Target, a TetR family transcriptional regulator C-terminal domain-containing protein from Erwiniaceae: MCRFAPARQYHFRCPALSTLAARLAPLLWARQWVEIMAESARNPALQQTFIASDIAMRQGIAEIIAQGIVAGEFRHDINTDGMTIMLFALVDGLTGRKAINKDFSVEPDLPAFRDTLRRLLC

Starting nanobody, numbered sequentially along the chain: EVQLVESGGGLVQPGGSLRLSCAASGYTSSILATGWYRQAPGKGREFVAAITAGGITNYADSVKGRFTISRDNSKNTVYLQMNSLRAEDTAVYYCAAVTSGYPSPIYWGQGTQVTVSS

This is the structural model for those sequences.
């Protein structure tokens, strides 16, 4: 179902994919995340806070992936833990580039971001 | 591992109501999402509804407004409240759960029969 829907119809035909994209998209604008990551790497006192936040965010994403699997929207051969790690790596990389290069635009590529998620999960 | 046991099936008249239960046991803290499927004689399994551990719900179009999925974490149980039942709702209803893990397995119950007969 989801793998065959035109991009313009994803919101109505791919509810788990749409939820996932909506949960991940705000992280693309979190310039503070890059600074938190860098300081946590230098400062062991901040690492516990980073790890706790990371665990909580990963749990939420894993639940959305699992809902897509149980509903038959996503492939059933997904490693939810591994896929979650890969999706956050993708978001972190985009966020990092945006934080450094003010001309780096994620918005024109947002349909490509959603299409990438579809190809990974469907 | 997780084990799922469905209950609450039976015979009901059209327009009637029935509540199915899916009781989970084993390593239930690993469950990320639980759902219901149904299979009528001679047909494939059809998605009905799902709920995440955090409470986000999803329904097939054919049951929206008539069925409600819910969870009781203290009992490790997911419920499917089925109202305004129709003959086409007749099927074996299966509970399914997706857990964390590597690979992330899907666990199935053995099913409970729901028959809507006039």
């Amino acid at each position: 179902m989801c793998r065959f829907a035109p991009a313009r119809q994803y919101h109505f035909r791919c509810p788990a994919l749409s939820t996932l994209a909506a949960r991940l998209a705000p992280l693309l604008w979190a310039r503070q995340w890059v600074e938190i990551m860098a300081e946590s790497a230098r400062n062991p006192a901040l690492q516990q806070t980073f790890i706790a936040s990371d665990i909580a965010m990963r749990q939420g994403i894993a639940e959305i992936i699992a809902q897509g699997i149980v509903a038959g929207e996503f492939r059933h051969d997904i490693n939810t833990d591994g896929m979650t790690i890969m999706l956050f790596a993708l978001v972190d990389g985009l966020t990092g580039r945006k934080a450094i290069n003010k001309d780096f635009s994620v918005e024109p590529d947002l349909p490509a971001f959603r299409d990438t998620l579809r190809r990974l999960l469907c | 591992e997780v084990q799922l046991v469905e209950s609450g099936g039976g015979l009901v008249q059209p327009g009637g109501s029935l509540r199915l239960s899916c009781a989970a046991s084993g390593y239930t803290s690993s469950i990320l999402a639980t759902g219901w499927y149904r299979q009528a004689p001679g047909k494939g399994r059809e998605f009905v509804a799902a709920i995440t551990a955090g409470g986000i719900t999803n329904y097939a179009d054919s049951v929206k407004g008539r069925f409600t999925i819910s969870r009781d974490n203290s009992k490790n149980t997911v419920y499917l409240q089925m109202n305004s039942l129709r003959a086409e709702d007749t099927a074996v209803y299966y509970c399914a759960a997706v857990t964390s893990g590597y690979p992330s397995p899907i666990y199935w119950g053995q099913g409970t029969q729901v028959t809507v007969s006039s």

All structures and outcomes below were predicted by computation, and none was tested in the lab.

## Mutant 1: G54N + I106N

The G54N + I106N mutant was predicted to be a far worse binder than the reference (the best design so far, here the starting nanobody). In the reference, the backbone of Gly54 in CDR2 hydrogen-bonded to the target's Glu63, and Ile106 in CDR3 packed against the target's Ile69 and His76. The mutant had no reliable bound pose. Asparagine may have crowded the glycine site or made a poor substitute for the nonpolar isoleucine, but the two effects could not be separated.

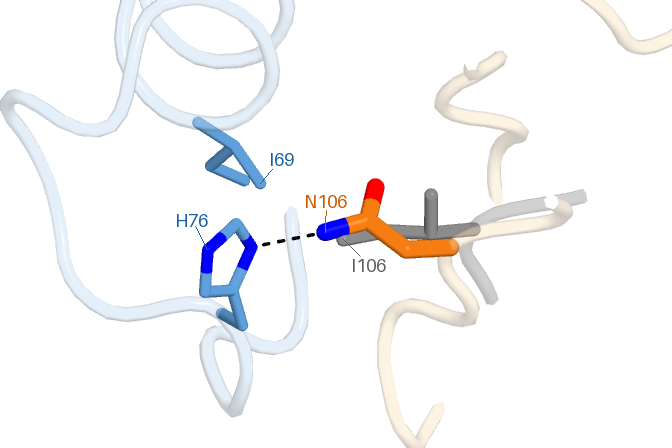
I106N beside the target's Ile69 and His76, with the old side chain in gray, the new one in orange and target residues in blue. Each close-up shows one of several predicted models, with close polar atoms joined by dashes; the discussion ignores those that don't recur across predictions.

## Mutant 2: A96G

The model suggested that A96G severely hindered recognition of the target. Ala96, at the base of CDR3, only grazed the target's Val70, yet with glycine there the nanobody could not be placed with confidence. So slight a contact hardly explained the loss; the methyl group may have helped support the loop.

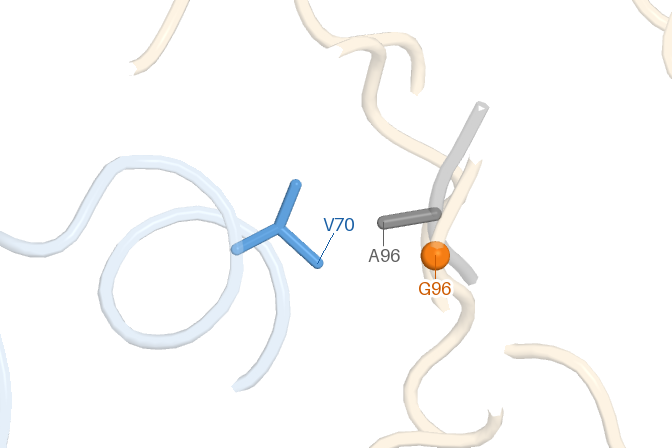
A96G and the target's Val70.

## Mutant 3: G101R

Carrying G101R, the binder underperformed the reference in predicted binding. The backbone of Gly101 in CDR3 had hydrogen-bonded to the target's Asp81. Arginine could in principle pair with that acid, but it made no lasting contact with the target. The binder's Ser104 also lost its hydrogen bonds to the target's Thr80, and Ala33 its packing against the target's Gln67, suggesting that the long side chain unsettled more than its own site.

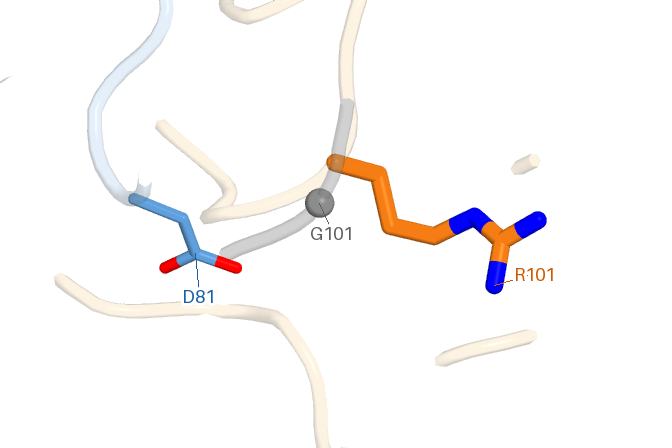
G101R and the target's Asp81.

## Mutant 4: A33V + S104P

With A33V + S104P, the modelled complex was much less stable. Ala33 in CDR1 had rested against the target's Ala66 and Gln67, while Ser104 in CDR3 had hydrogen-bonded to both the backbone and side chain of the target's Thr80. No dependable pose remained. Valine needs more room than alanine, and proline lacks a hydroxyl and restricts the backbone, so either change could have been responsible.

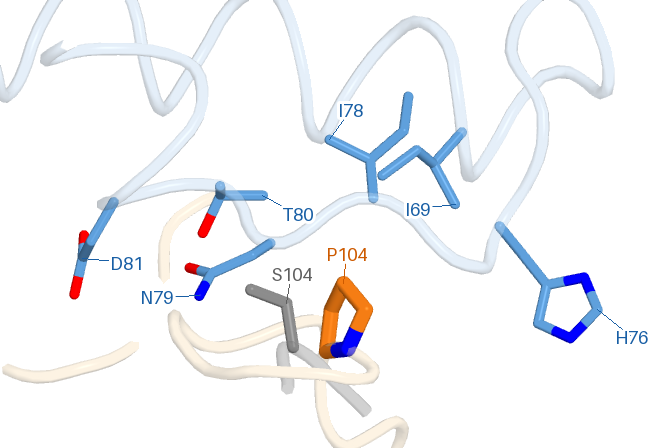
S104P with the target's Ile69, His76 and the stretch from Ile78 to Asp81.

## Mutant 5: L32Y + V98E

L32Y + V98E was a large loss for predicted binding. Leu32 in CDR1 had packed against the target's Ala62, Glu63, Ala66 and Thr80, and Val98 in CDR3 against its Ala66, Ile69 and Val70. The model found no convincing way to dock the mutant. A bulky ring and a negative charge both seemed ill suited to this largely nonpolar helix face, though neither was tried alone.

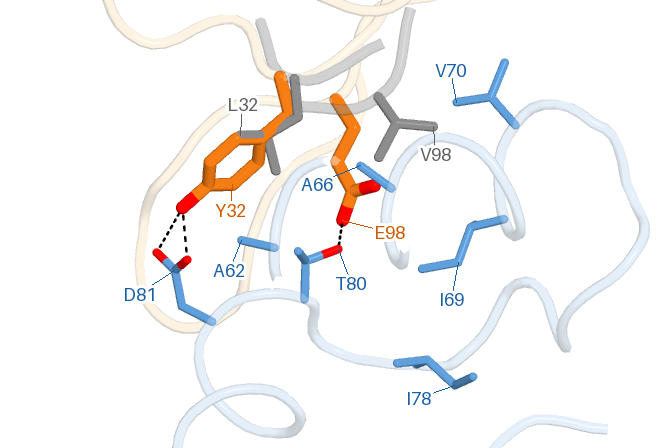
L32Y + V98E among target residues including Ala62, Ala66, Ile69, Val70 and Thr80.

## Mutant 6: G54Y

With G54Y, the binder was expected to bind far less tightly. The backbone hydrogen bond from Gly54 to the target's Glu63 gave way to an uncertain pose. This time the change at position 54 stood alone. The CDR2 turn may have needed a backbone shape that glycine adopts easily, or may have had no room for a side chain.

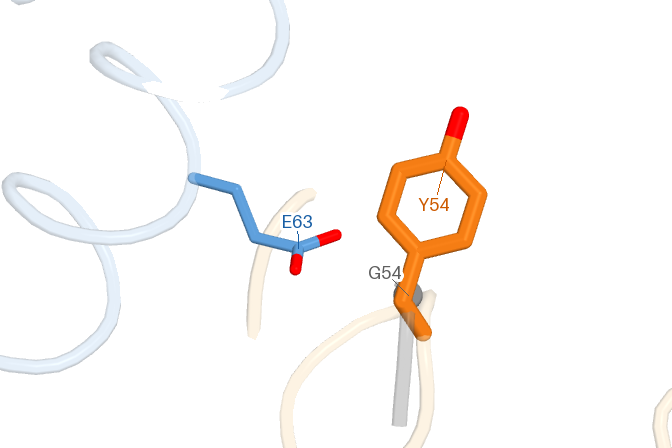
G54Y and the target's Glu63.

## Mutant 7: V98F

The V98F mutant was computed to be a much poorer binder than the reference. Valine had fitted against the target's Ala66, Ile69 and Val70, whereas phenylalanine yielded no trustworthy pose. Since both are hydrophobic, this site probably selected for size and shape as well.

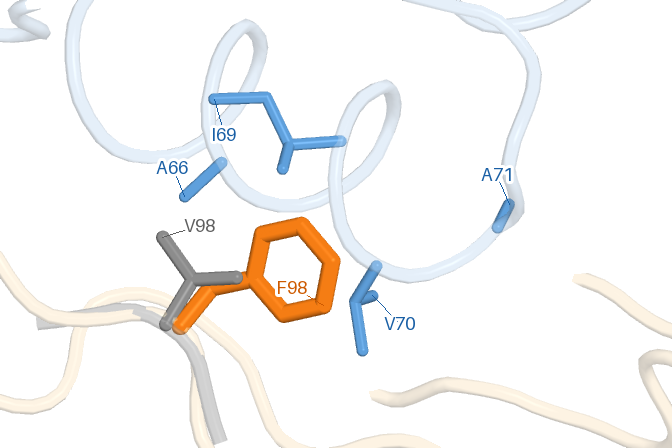
V98F laid onto the reference's pose, with the target's Ala66, Ile69, Val70 and Ala71.

## Mutant 8: S104A

According to the model, S104A hindered recognition of the target. In place of serine's hydrogen bonds to the target's Thr80, Ala104 packed against the target's Ile78 and formed a backbone-to-backbone hydrogen bond with it. The new contacts apparently did not make up for losing the hydroxyl in this design.

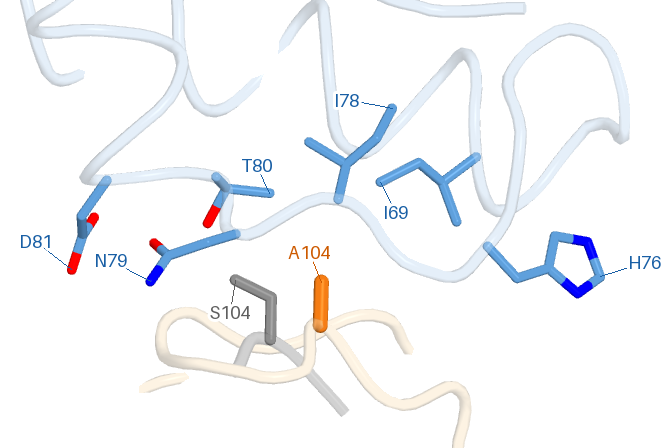
S104A with the target's Ile69, His76 and the stretch from Ile78 to Asp81.

## Mutant 9: S100Y

The binder carrying S100Y fell far short of the reference in predicted binding. Ser100 in CDR3 had only brushed the target's Thr80 and Asp81, and with tyrosine no credible pose emerged. Losing so light a contact did not explain this, though the ring may have disturbed the loop next to Gly101.

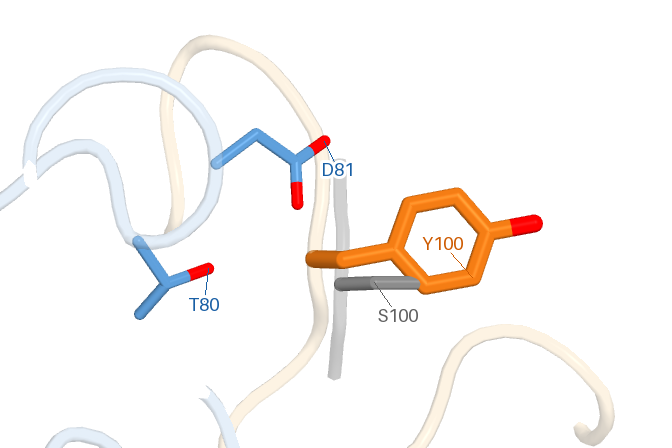
S100Y beside the target's Thr80 and Asp81.

## Mutant 10: I56L

Once the binder acquired I56L, the modelled complex was more stable. Leu56 in CDR2 kept the backbone hydrogen bond that isoleucine had made to the target's Gln67. The gains lay elsewhere: the framework's Tyr37 added a hydrogen bond to the backbone of the target's Ala71, and the binder's Asn58 packed against Gln67. Moving the side chain's branch away from the backbone may have let CDR2 settle better. This mutant became the reference.

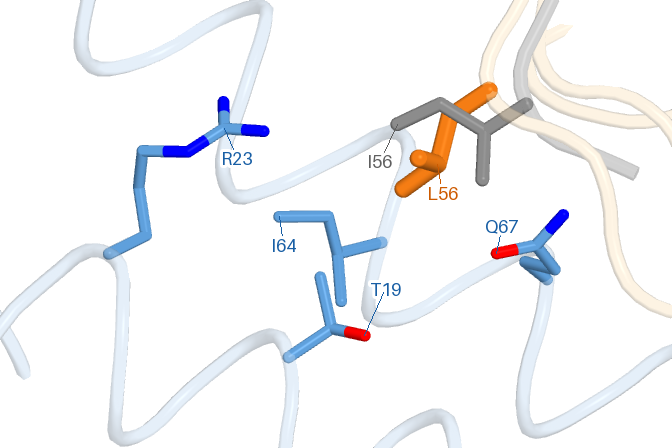
I56L with the target's Thr19, Arg23, Ile64 and Gln67.

## Mutant 11: T52S

T52S made little difference to predicted binding. Thr52 in CDR2 had packed against the target's Glu63 and Gln67, while the smaller serine made a backbone hydrogen bond to Gln67. The binder's Ala33 and Asn58 also stopped packing against Gln67. The hydrogen bond seemed roughly to offset the lost packing, and the reference kept threonine.

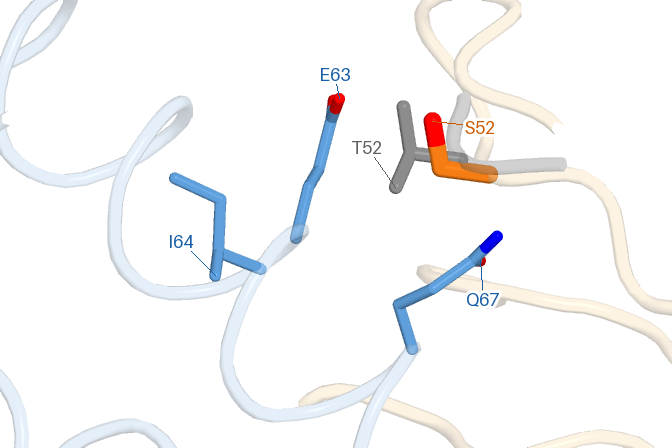
T52S with the target's Glu63, Ile64 and Gln67.

## Mutant 12: V98I

With V98I, the binder was expected to bind much more weakly. Isoleucine is just one methylene larger than valine, yet the packing against the target's Ala66, Ile69 and Val70 was replaced by an unreliable pose. Together with the phenylalanine and glutamate mutants, this suggested a site with no space to spare.

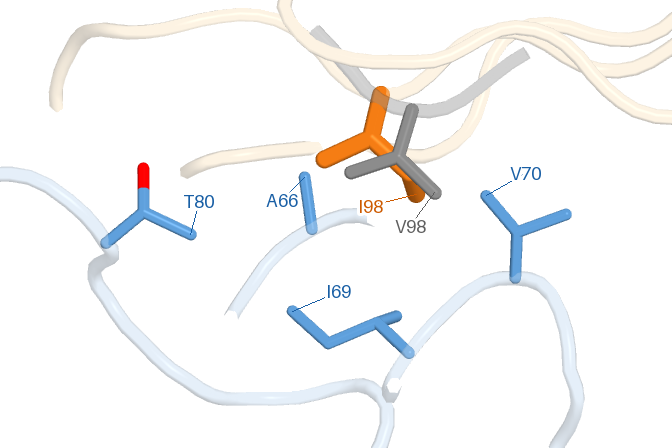
V98I with the target's Ala66, Ile69, Val70 and Thr80.

## Mutant 13: V98I + S100G

The V98I + S100G mutant was predicted to be a far worse binder than the reference. Val98's nonpolar packing and Ser100's light touch on the target's Thr80 and Asp81 gave way to a complex the model could not settle. V98I had done as much alone, so this showed only that glycine at position 100 did not rescue it.

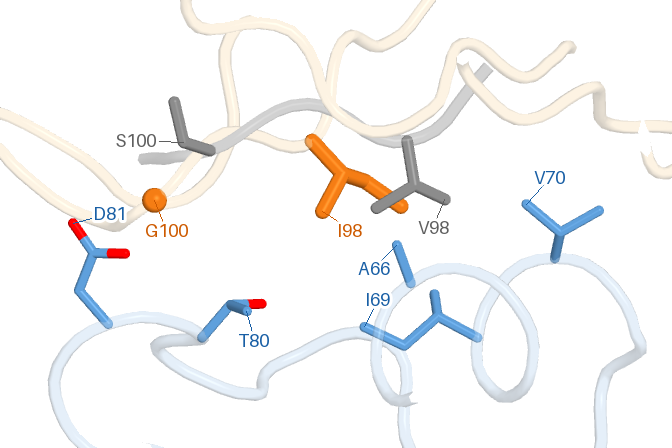
V98I + S100G with the target's Ala66, Ile69, Val70, Thr80 and Asp81.

## Mutant 14: N58D

The model suggested that N58D enhanced recognition of the target. Asn58 in CDR2 had packed against the target's Gln67; aspartate instead formed a salt bridge with the target's Arg3 and packed against its Pro15. The framework's Phe47 also met Arg3. Adding a negative charge at almost the same size plausibly suited this basic region, despite bringing the binder's Lys64 close to the like-charged Arg13 of the target. The new reference carried I56L + N58D.

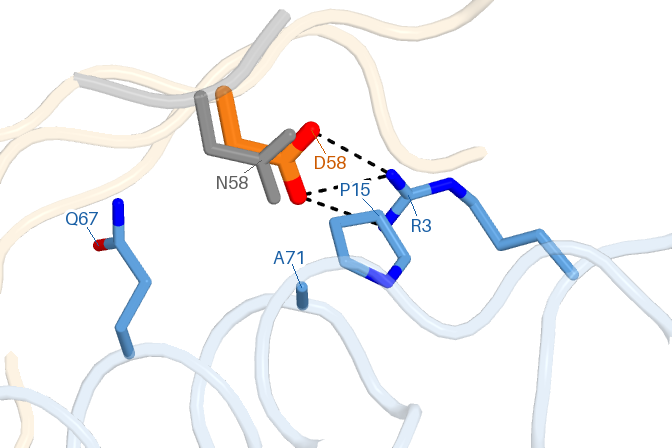
N58D with the target's Arg3, Pro15, Gln67 and Ala71.

## Mutant 15: G35A + Y102G

With G35A + Y102G added, the binder outperformed the reference in predicted binding. Gly35 in CDR1 had scarcely reached the target's Val70, and alanine packed against it. In CDR3, Tyr102 had packed against the target's Asn79, whereas glycine only skimmed Asn79 and Thr80, and the neighbouring Pro103 took up the packing on Asn79. The binder's Ala50 gained contact with the target's Gln67, while Ser104 lost its hydrogen bond to the Thr80 side chain.

The methyl group may have filled a gap, and the glycine may have let CDR3 resettle, but neither change could be credited alone. Both were carried into the reference.

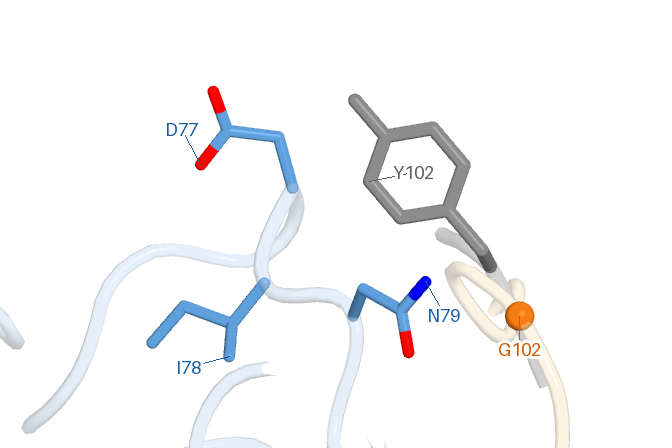
Y102G with the target's Asp77, Ile78 and Asn79.

## Mutant 16: G54L + I106D

When the binder acquired G54L + I106D, the modelled complex was far less stable. The reference had Gly54 hydrogen-bonded to the target's Glu63 and Ile106 against its Ile69 and His76; the mutant had no well-defined pose. This fitted a need for glycine at position 54. A charge at position 106 may also have hurt, but that position was never changed alone.

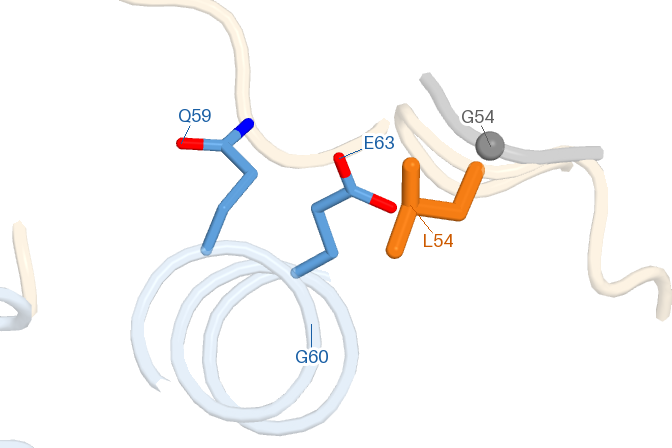
G54L laid onto the reference's pose, with the target's Gln59, Gly60 and Glu63.

## The resulting design

The best design was mutant 15, carrying G35A + I56L + N58D + Y102G. It was predicted to bind far better than the starting nanobody, with a confidently modelled interface.

Final sequence: EVQLVESGGGLVQPGGSLRLSCAASGYTSSILATAWYRQAPGKGREFVAAITAGGLTDYADSVKGRFTISRDNSKNTVYLQMNSLRAEDTAVYYCAAVTSGGPSPIYWGQGTQVTVSS

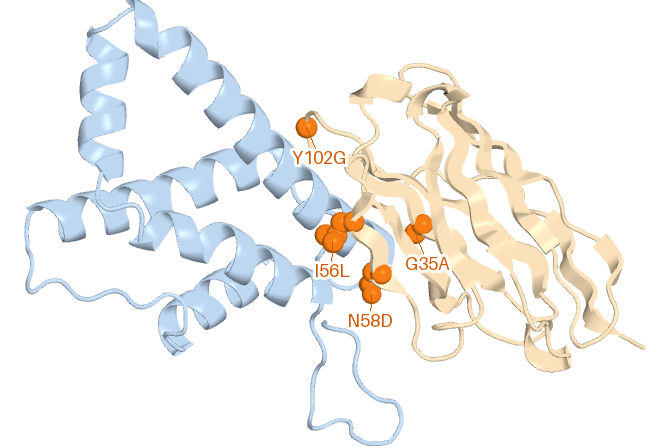
The whole final complex, with the target in pale blue, the binder in pale orange and side chains that differ from the start as orange spheres.

## What the predictions favored

The interface centred on the target's helix from Ala62 to Ala71. The predictions favored compact nonpolar side chains against it: the binder's Leu32, Ala33, Ala35 and especially Val98, where even isoleucine was rejected. The framework's Tyr37 hydrogen-bonded to the backbone of the target's Val70 and Ala71, and Phe47 packed against Ala71.

The target's polar side chains were met largely by binder backbone: Glu63 by Gly54, Gln67 by Ala50 and Leu56, and Asp81 by Gly101. Leucine was preferred to isoleucine at binder position 56, and threonine or serine served at 52. Aspartate was favored at 58, although the final model retained only its packing on the target's Pro15, leaving the Arg3 salt bridge uncertain.

Along CDR3, Pro103 covered the target's Asn79 and Ile106 its Ile69 and His76, while position 102 needed no aromatic ring. Serine beat alanine at 104 in the starting design, though it had no firm contact in the final one.

The predictions argued against replacing the binder's Gly54 or Gly101, enlarging Val98, putting a bulky ring at 100 or trimming Ala96 to glycine. Polar replacements for Ile106 and larger residues at 32 or 33 were also suspect, but were seen only alongside other changes.